# Reading a nanobody interface, swap by swap

The target is the FAD-binding FR-type domain of putative respiratory burst oxidase homolog protein J from Arabidopsis thaliana: EHNHRVHIIKAIVYSGNVLALYMTKPQGFKYKSGMYMFVKCPDISKFEWHPFSITSAPGDEYLSVHIRALGDWTSELRNRFAETCEPHQKSKPSPNDLIRMETRARGANPHVEESQALFPRIFIKGPYGAPAQS

The starting binder is a 119-residue nanobody: QVQLVESGGGLVQAGGSLRLSCAASGYTSSLNWMGWYRQAPGKERELVAGIELASGSPYYADSVKGRFTISRDNAKNTVYLQMNSLKPEDTAVYYCAALDASLGNELYWGQGTQVTVSS

Predicted structure:
């Protein structure tokens, strides 16, 4: 319904081309399980909104989406977050073949608080849809 | 594993109407949203309208509100875009998209159908 610029708390790239984004929850953004929202990244496209089911619980302090990066826009999104984060070492075996990239911790360096300016800008609209609970 | 087939595009005079259809086939049981995007030559692709399949709850871009109507027929795995009061600015390739929410979010795309609105 309203556009919200959100701040990225962390971004995780799993093997199998899944990007998980965790972001600040805008004030007054209330939703129920099963709802979706639109996501836009102006650094990729000024006009293209993509729908994603919200994967965080309504009571969580954050919002999250998990995105399979199989299309052009979603692959570009994953790539831009991967370029901004420190890559996880891929040669090390793991049970889940996890590649993890996180934003730097807040407060580690006050002059790097503009690290959000280094990540892709993310806007959301929503929530939309019907609650999963009937 | 989901295929989307659009139909209903064509040439129409300004003020006219077209009805687009998008039929989904393949592994469709976990689709929860379908919608329409458009891309005019030299422009970025933009979201036009969408619909949540379980509830029928629609979304419209501001540029088409009041002129376009999205609807669905879940028995046929098909969504429709009724486009009324067409303007030359609506000229674009229209793409169907479908969201599969299983195991994360995966968006599928159709091949597109051309809509041309002549003045």
């Amino acid at each position: 319904e309203h556009n919200h610029r959100v701040h990225i708390i962390k971004a995780i790239v799993y093997s199998g081309n899944v990007l998980a984004l965790y972001m600040t929850k805008p004030q007054g953004f209330k939703y129920k399980s099963g709802m979706y929202m639109f996501v836009k990244c102006p650094d990729i496209s000024k006009f293209e909104w993509h729908p994603f089911s919200i994967t965080s619980a309504p009571g969580d302090e954050y919002l999250s989406v998990h995105i399979r990066a199989l299309g052009d826009w979603t692959s570009e999104l994953r790539n831009r977050f991967a370029e901004t984060c420190e890559p996880h070492q891929k040669s090390k075996p793991s049970p889940n073949d996890l590649i993890r990239m996180e934003t730097r911790a807040r407060g580690a360096n006050p002059h790097v608080e503009e690290s959000q300016a280094l990540f892709p800008r993310i806007f959301i609209k929503g929530p939309y849809g019907a609650p999963a609970q009937s | 594993q989901v295929q989307l087939v659009e139909s209903g595009g064509g040439l129409v005079q300004a003020g006219g109407s077209l009805r687009l259809s998008c039929a989904a086939s393949g592994y469709t049981s976990s689709l929860n949203w379908m919608g329409w995007y458009r891309q005019a030559p030299g422009k970025e692709r933009e979201l036009v309208a969408g619909i949540e399949l379980a509830s029928g709850s629609p979304y419209y871009a501001d540029s088409v509100k009041g002129r376009f109507t999205i609807s669905r027929d879940n028995a046929k795995n098909t969504v429709y875009l009724q486009m009324n009061s067409l303007k030359p600015e609506d000229t674009a390739v229209y793409y169907c998209a479908a969201l599969d929410a299983s195991l994360g979010n995966e968006l599928y795309w159709g091949q597109g159908t051309q809509v041309t609105v002549s003045s």

Residues are numbered sequentially along each chain, without an antibody numbering scheme. The nanobody's CDR3 loop lies against the target's H50 to S53 and H66 to L70. CDR1 and CDR2 reach toward the target's Y36, F38 and the loop around Y128, while framework residues meet the target's S45 to W49.

All structures and binding effects here come from computer prediction, not laboratory measurement. Each mutant is compared with the reference, meaning the best design so far.

## 1. L107→G

Does L107→G loosen the binder's hold? Yes, the predicted hold is far weaker. In CDR3, L107 rests against the target's H50 and P51, whereas glycine keeps no lasting contact. Removing the side chain probably leaves a gap over those rings, and may also make the loop floppier.

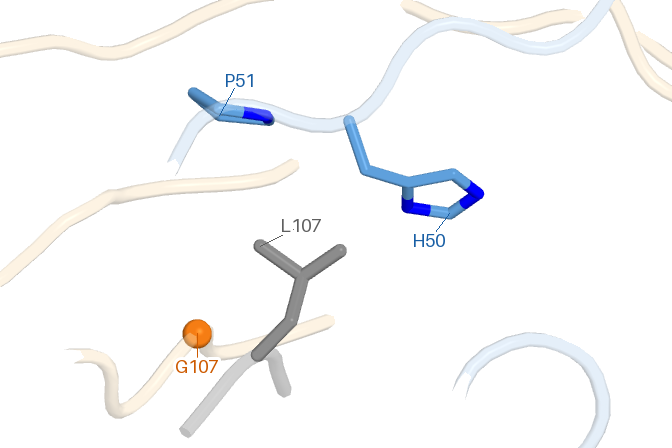
L107→G beside the target's H50 and P51, with the old side chain in gray, the new residue in orange and target residues in blue. Each close-up shows one of several predicted models, with close polar atoms joined by dashes; a bond that most other predictions lack is treated as absent in the text.

## 2. N32→F, L99→I and N105→L

Are N32→F, L99→I and N105→L together positive, negative or neutral for affinity? Strongly negative, by prediction. In the reference, CDR1's N32 hydrogen-bonds to target S53. In CDR3, L99 sits against target P51 and F52, and N105 hydrogen-bonds to the backbone of target S53 and H66.

The mutant cannot be placed reliably on the target, so its contacts are unknown. Replacing polar amides with greasy groups is a plausible cause, but no single swap can be blamed.

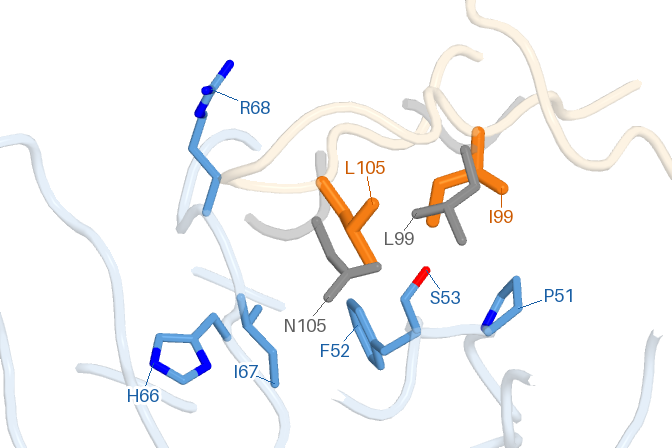
N105→L and L99→I with the target's P51 to S53 and H66 to R68.

## 3. E106→Y

Is the E106→Y mutant a worse binder than the reference? No, it is predicted to be better, and it becomes the new reference. CDR3's E106 lies against target R68 and L70, forming a salt bridge with the arginine. Tyrosine gives up the charge pairing but keeps those neighbors.

Nearby, the backbones of binder L103 and G104 gain hydrogen bonds to target R68 and I67, respectively. The gain may reflect a better-seated loop as much as the ring itself.

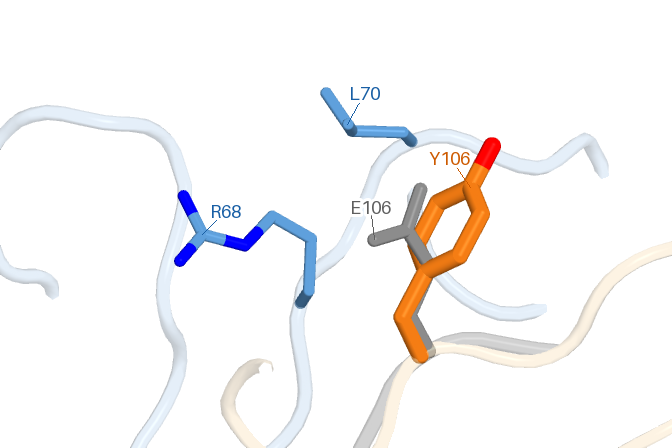
E106→Y beside the target's R68 and L70.

## 4. E52→N, G104→L and Y106→I

Do E52→N, G104→L and Y106→I weaken the grip? No, the modelled grip is about the same, and the reference stays. CDR2's E52 touches target G129 and A130 and hydrogen-bonds to the latter's backbone, while the shorter asparagine only grazes the area.

In CDR3, L104 reaches target V18 but loses glycine's backbone bonds to target I67 and R68. I106 covers the same residues as tyrosine. Gains and losses may be cancelling.

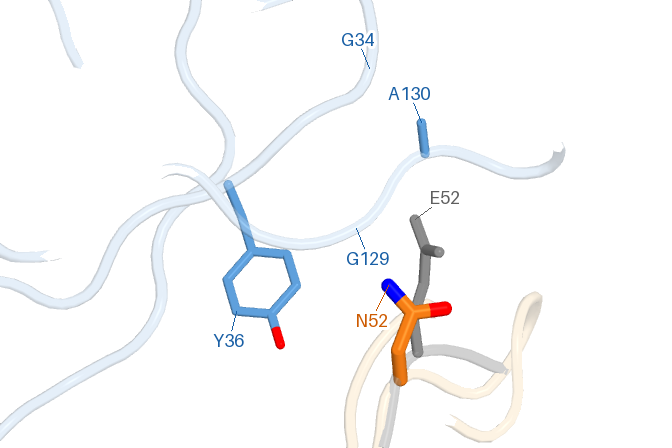
E52→N near the target's Y36, G129 and A130.

## 5. W33→Y

Does W33→Y help affinity, hurt it or leave it alone? It is predicted to hurt. CDR1's W33 nestles among target Y36, F38 and P51 and hydrogen-bonds to that tyrosine. The new side chain keeps the packing without the bond, and binder G104 loses its backbone bond to target I67. Tryptophan's broader ring probably fills this aromatic patch better.

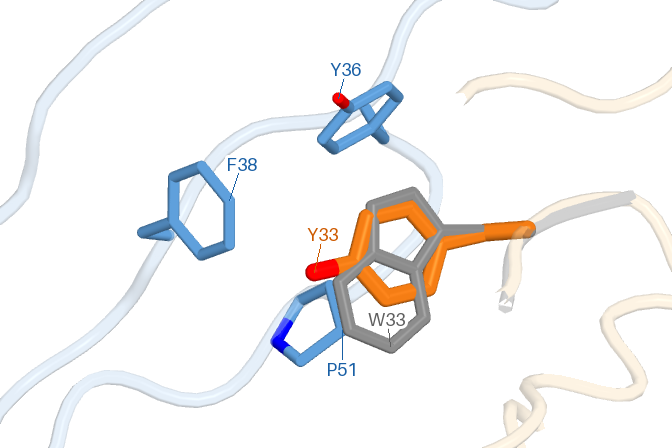
W33→Y among the target's Y36, F38 and P51.

## 6. A101→S and G104→L

Does the mutant with A101→S and G104→L bind worse than the reference? No, its computed binding is better, and both CDR3 swaps carry forward. A101 only brushes target S53, whereas serine's hydroxyl hydrogen-bonds to it.

L104 trades glycine's backbone bonds for side-chain contact with target V18, H66 and R68. Binder N105 regains a backbone pairing with target H66, though binder L103 loses its bond to target R68. Either swap could supply the benefit.

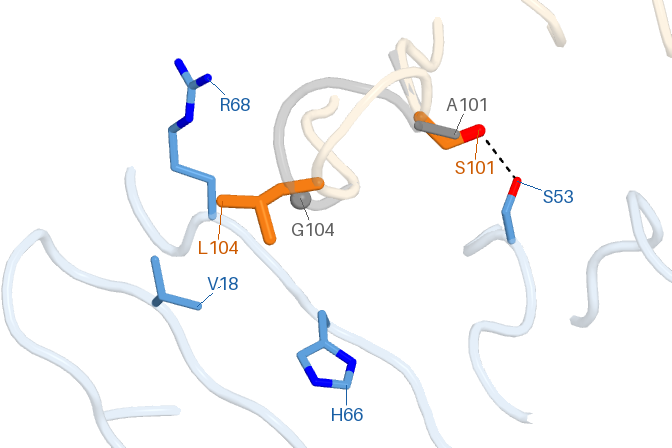
G104→L and A101→S with the target's V18, S53, H66 and R68.

## 7. Y59→K

Does Y59→K reduce the hold on the target? Yes, the predicted hold is weaker. CDR2's Y59 leans on target F38 and Y128 and hydrogen-bonds to target K125. Lysine retains only the contact with target Y128, and binder W33 and L47 lose their links to target Y36 and W49, respectively. The ring may help settle this side of the interface, where lysine also brings a like charge toward target K125.

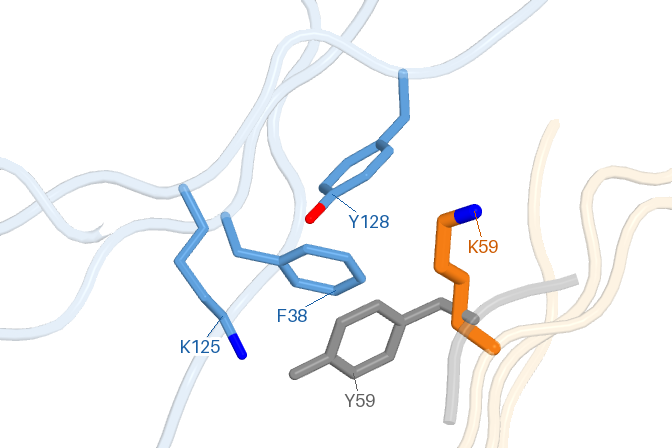
Y59→K near the target's F38, K125 and Y128.

## 8. E52→L and N105→Q

How do E52→L and N105→Q rate for affinity: positive, negative or neutral? The prediction is negative by a wide margin. Leucine cannot make E52's hydrogen bond to the backbone of target A130.

Glutamine keeps N105's amide but is one carbon longer. It still bonds to target S53, yet no longer to target H66, and binder S101 loses its bond to target S53. Amide reach may matter here, although the paired swaps leave the blame unresolved.

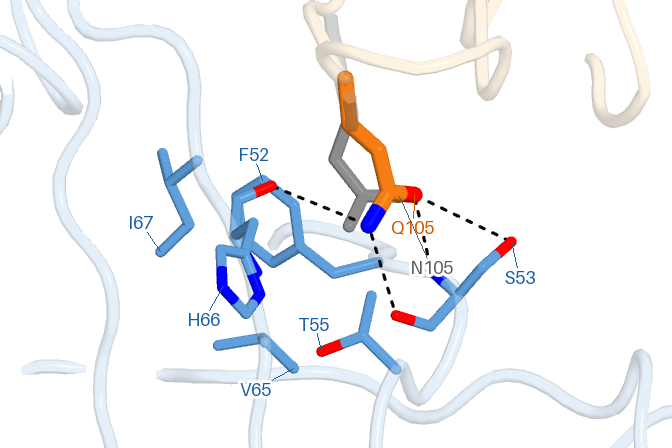
N105→Q with the target's F52, S53, H66 and I67.

## 9. N105→H

Is the N105→H mutant worse at binding than the reference? Yes, it is predicted to be far worse. Histidine still lies against target F52 and S53, but asparagine's hydrogen bonds to the target backbone disappear. Binder N32 and S101 also lose their bonds to target S53.

This swap isolates position 105. It suggests that a small amide fits the backbone groups of these target strands in a way that a bulkier ring cannot, even a polar one.

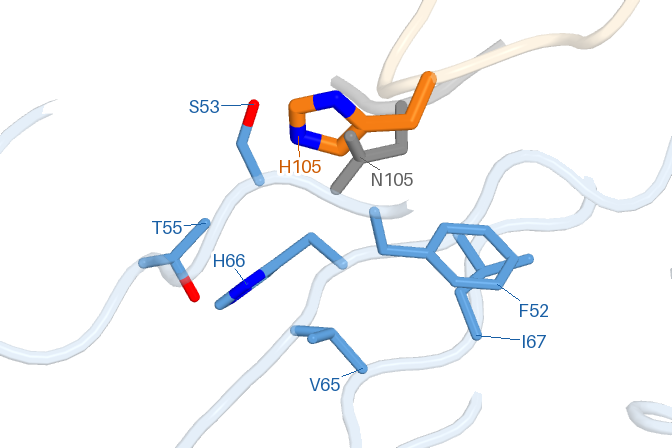
N105→H with the target's F52, S53, H66 and I67.

## 10. L104→Y

Does L104→Y loosen the grip? No, the computed grip is essentially unchanged, so leucine stays. Tyrosine meets target V18, H66 and R68, just as leucine does. This spot appears to have room for a larger side chain without rewarding it.

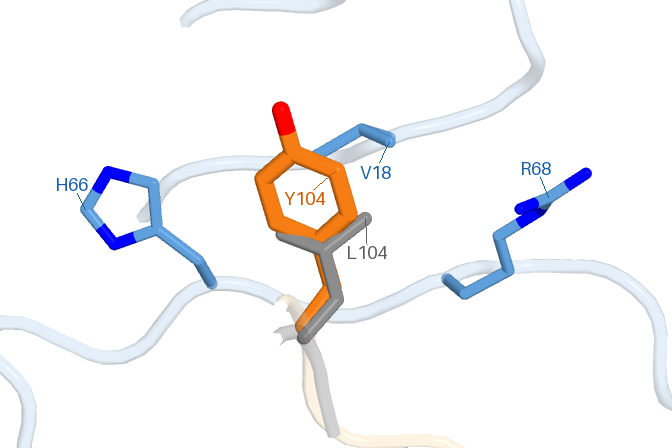
L104→Y beside the target's V18, H66 and R68.

## 11. Y59→D

Is Y59→D a gain, a loss or a draw for affinity? A large predicted loss. Aspartate gives up tyrosine's contacts with target F38 and K125 and scarcely reaches target Y128. Binder W33, L47 and L104 lose contacts too. Although a negative charge might seem a good match for target K125, this side chain is probably too short and polar for the aromatic surface.

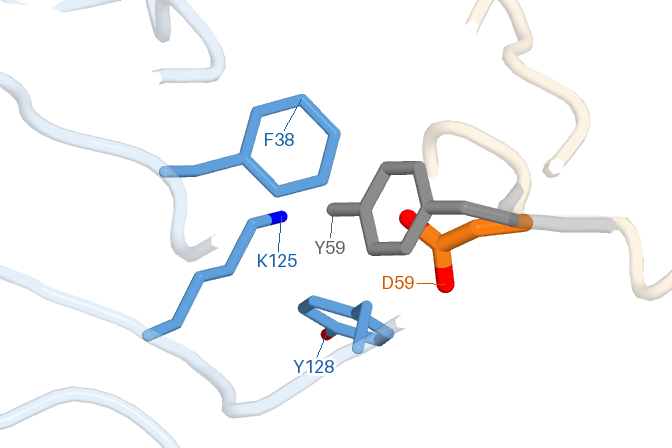
Y59→D near the target's F38, K125 and Y128.

## 12. Y59→K, Y106→N and L107→F

Does the mutant with Y59→K, Y106→N and L107→F fall behind the reference? No, it is predicted to bind better, and all three swaps carry forward. N106 stays against target R68 and L70 and adds a hydrogen bond to the arginine. F107 replaces leucine with an aromatic face against target H50 and P51. Framework R45 also gains a salt bridge to target D72.

K59 again touches only target Y128. Since that swap was unfavorable alone, the CDR3 changes plausibly outweigh it, but their contributions cannot be separated.

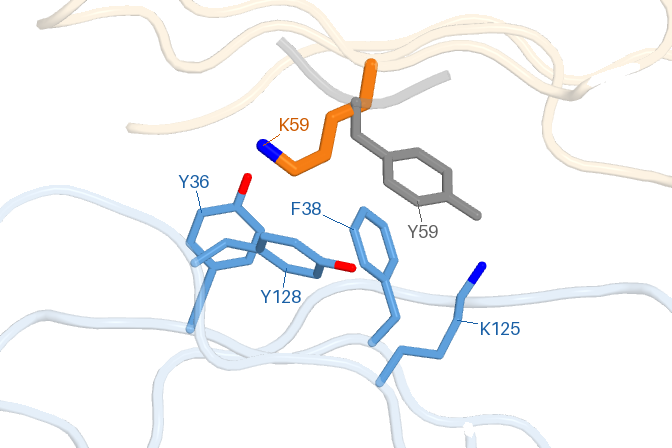
Y59→K with the target's Y36, F38, K125 and Y128.

## 13. L99→P

Does L99→P weaken the hold? Yes, the modelled hold drops sharply. CDR3's L99 spans target P51 and F52, while proline reaches only the former. Lost hydrophobic contact is a likely cause, and proline's constrained backbone may also distort the loop.

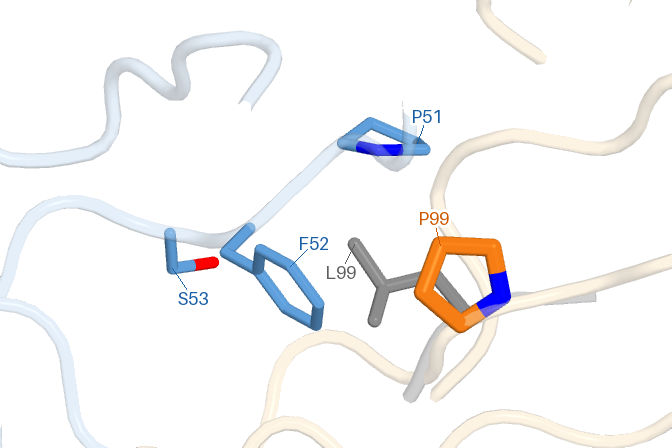
L99→P beside the target's P51, F52 and S53.

## 14. N106→M

Is N106→M positive, negative or neutral for affinity? Most likely neutral, by prediction, so asparagine stays. Methionine loses the hydrogen bond to target R68 but still lies against that residue and target L70. Either the bond contributes little or methionine's packing makes up for it.

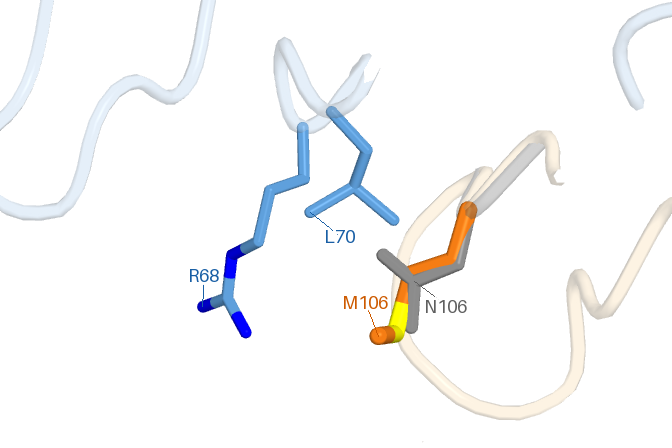
N106→M beside the target's R68 and L70.

## 15. W33→F, E52→Q and F107→L

Is the mutant with W33→F, E52→Q and F107→L a poorer binder than the reference? Yes, its predicted binding is worse. F33 keeps tryptophan's neighbors with a smaller ring. Q52 hydrogen-bonds to the backbone of target A130, where glutamate bonded to target Y36 and G129. L107 still covers target H50 and P51 and also touches target F52.

The contacts largely survive and do not clearly explain the decline. Smaller side chains at binder positions 33 and 107 may fit less snugly.

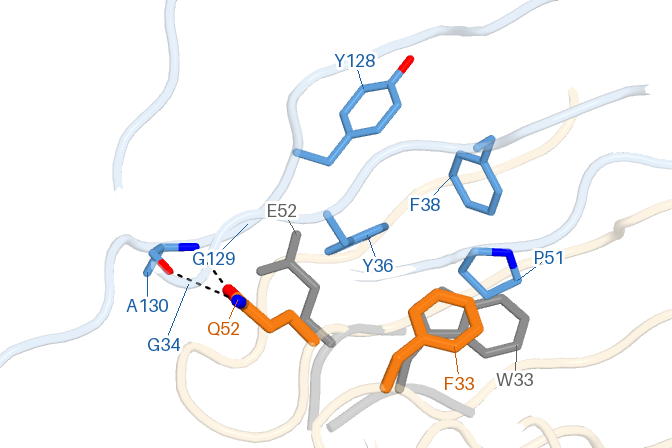
E52→Q and W33→F with the target's Y36, F38, P51, G129 and A130.

## 16. E52→Y and N105→R

Do E52→Y and N105→R reduce the grip? Yes, the predicted grip is far weaker. In the reference, E52 hydrogen-bonds to target Y36 and G129, and N105 to the backbone of target S53 and H66. No trustworthy bound arrangement emerges for the mutant. Both replacements are bulkier, so crowding is plausible, though neither can be singled out.

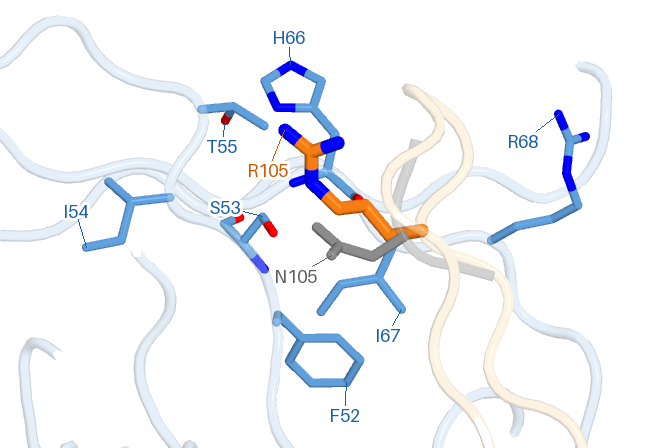
N105→R, with the mutant laid onto the reference's pose, near the target's F52 to T55 and H66 to R68.

## What this target wants from a binder

The best design overall is mutant 12: QVQLVESGGGLVQAGGSLRLSCAASGYTSSLNWMGWYRQAPGKERELVAGIELASGSPKYADSVKGRFTISRDNAKNTVYLQMNSLKPEDTAVYYCAALDSSLLNNFYWGQGTQVTVSS

It carries Y59→K, A101→S, G104→L, E106→N and L107→F, and is predicted to bind far better than the start.

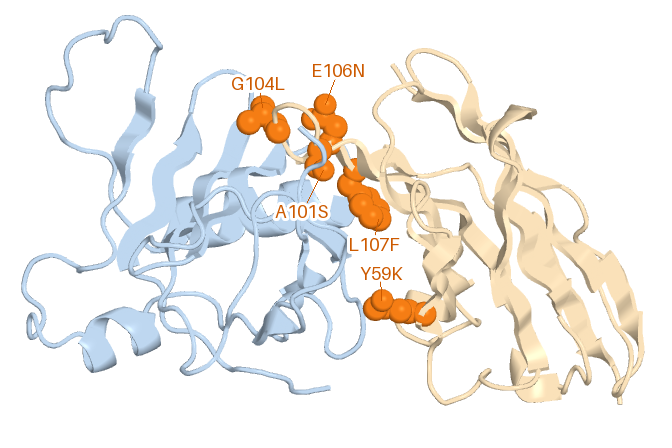
The whole final complex, with the target in pale blue, the binder in pale orange and side chains that differ from the start as orange spheres.

The predictions favor a CDR3 that covers the target's H50, P51 and F52 with hydrophobic side chains: leucine at 99 and a substantial residue such as phenylalanine at 107. Proline at 99 and glycine at 107 are costly. They also favor asparagine at 105, bonded to the target backbone. Every mutant that replaces it fares far worse, although only histidine is tested alone.

Binder positions 104 and 106 are more forgiving. Leucine and tyrosine serve equally at 104, beside target V18. Several uncharged side chains work at 106, against target R68 and L70, and the original salt bridge is dispensable.

Outside CDR3, the predictions favor tryptophan at 33 against the target's aromatic patch. Glutamate at 52 supplies hydrogen bonds, but is never changed alone. At 59, single swaps favor tyrosine over lysine and especially aspartate, even though the best design carries lysine. Framework residues Y37, E44, R45, L47 and W109 round out the modelled interface, and their preferences remain untested.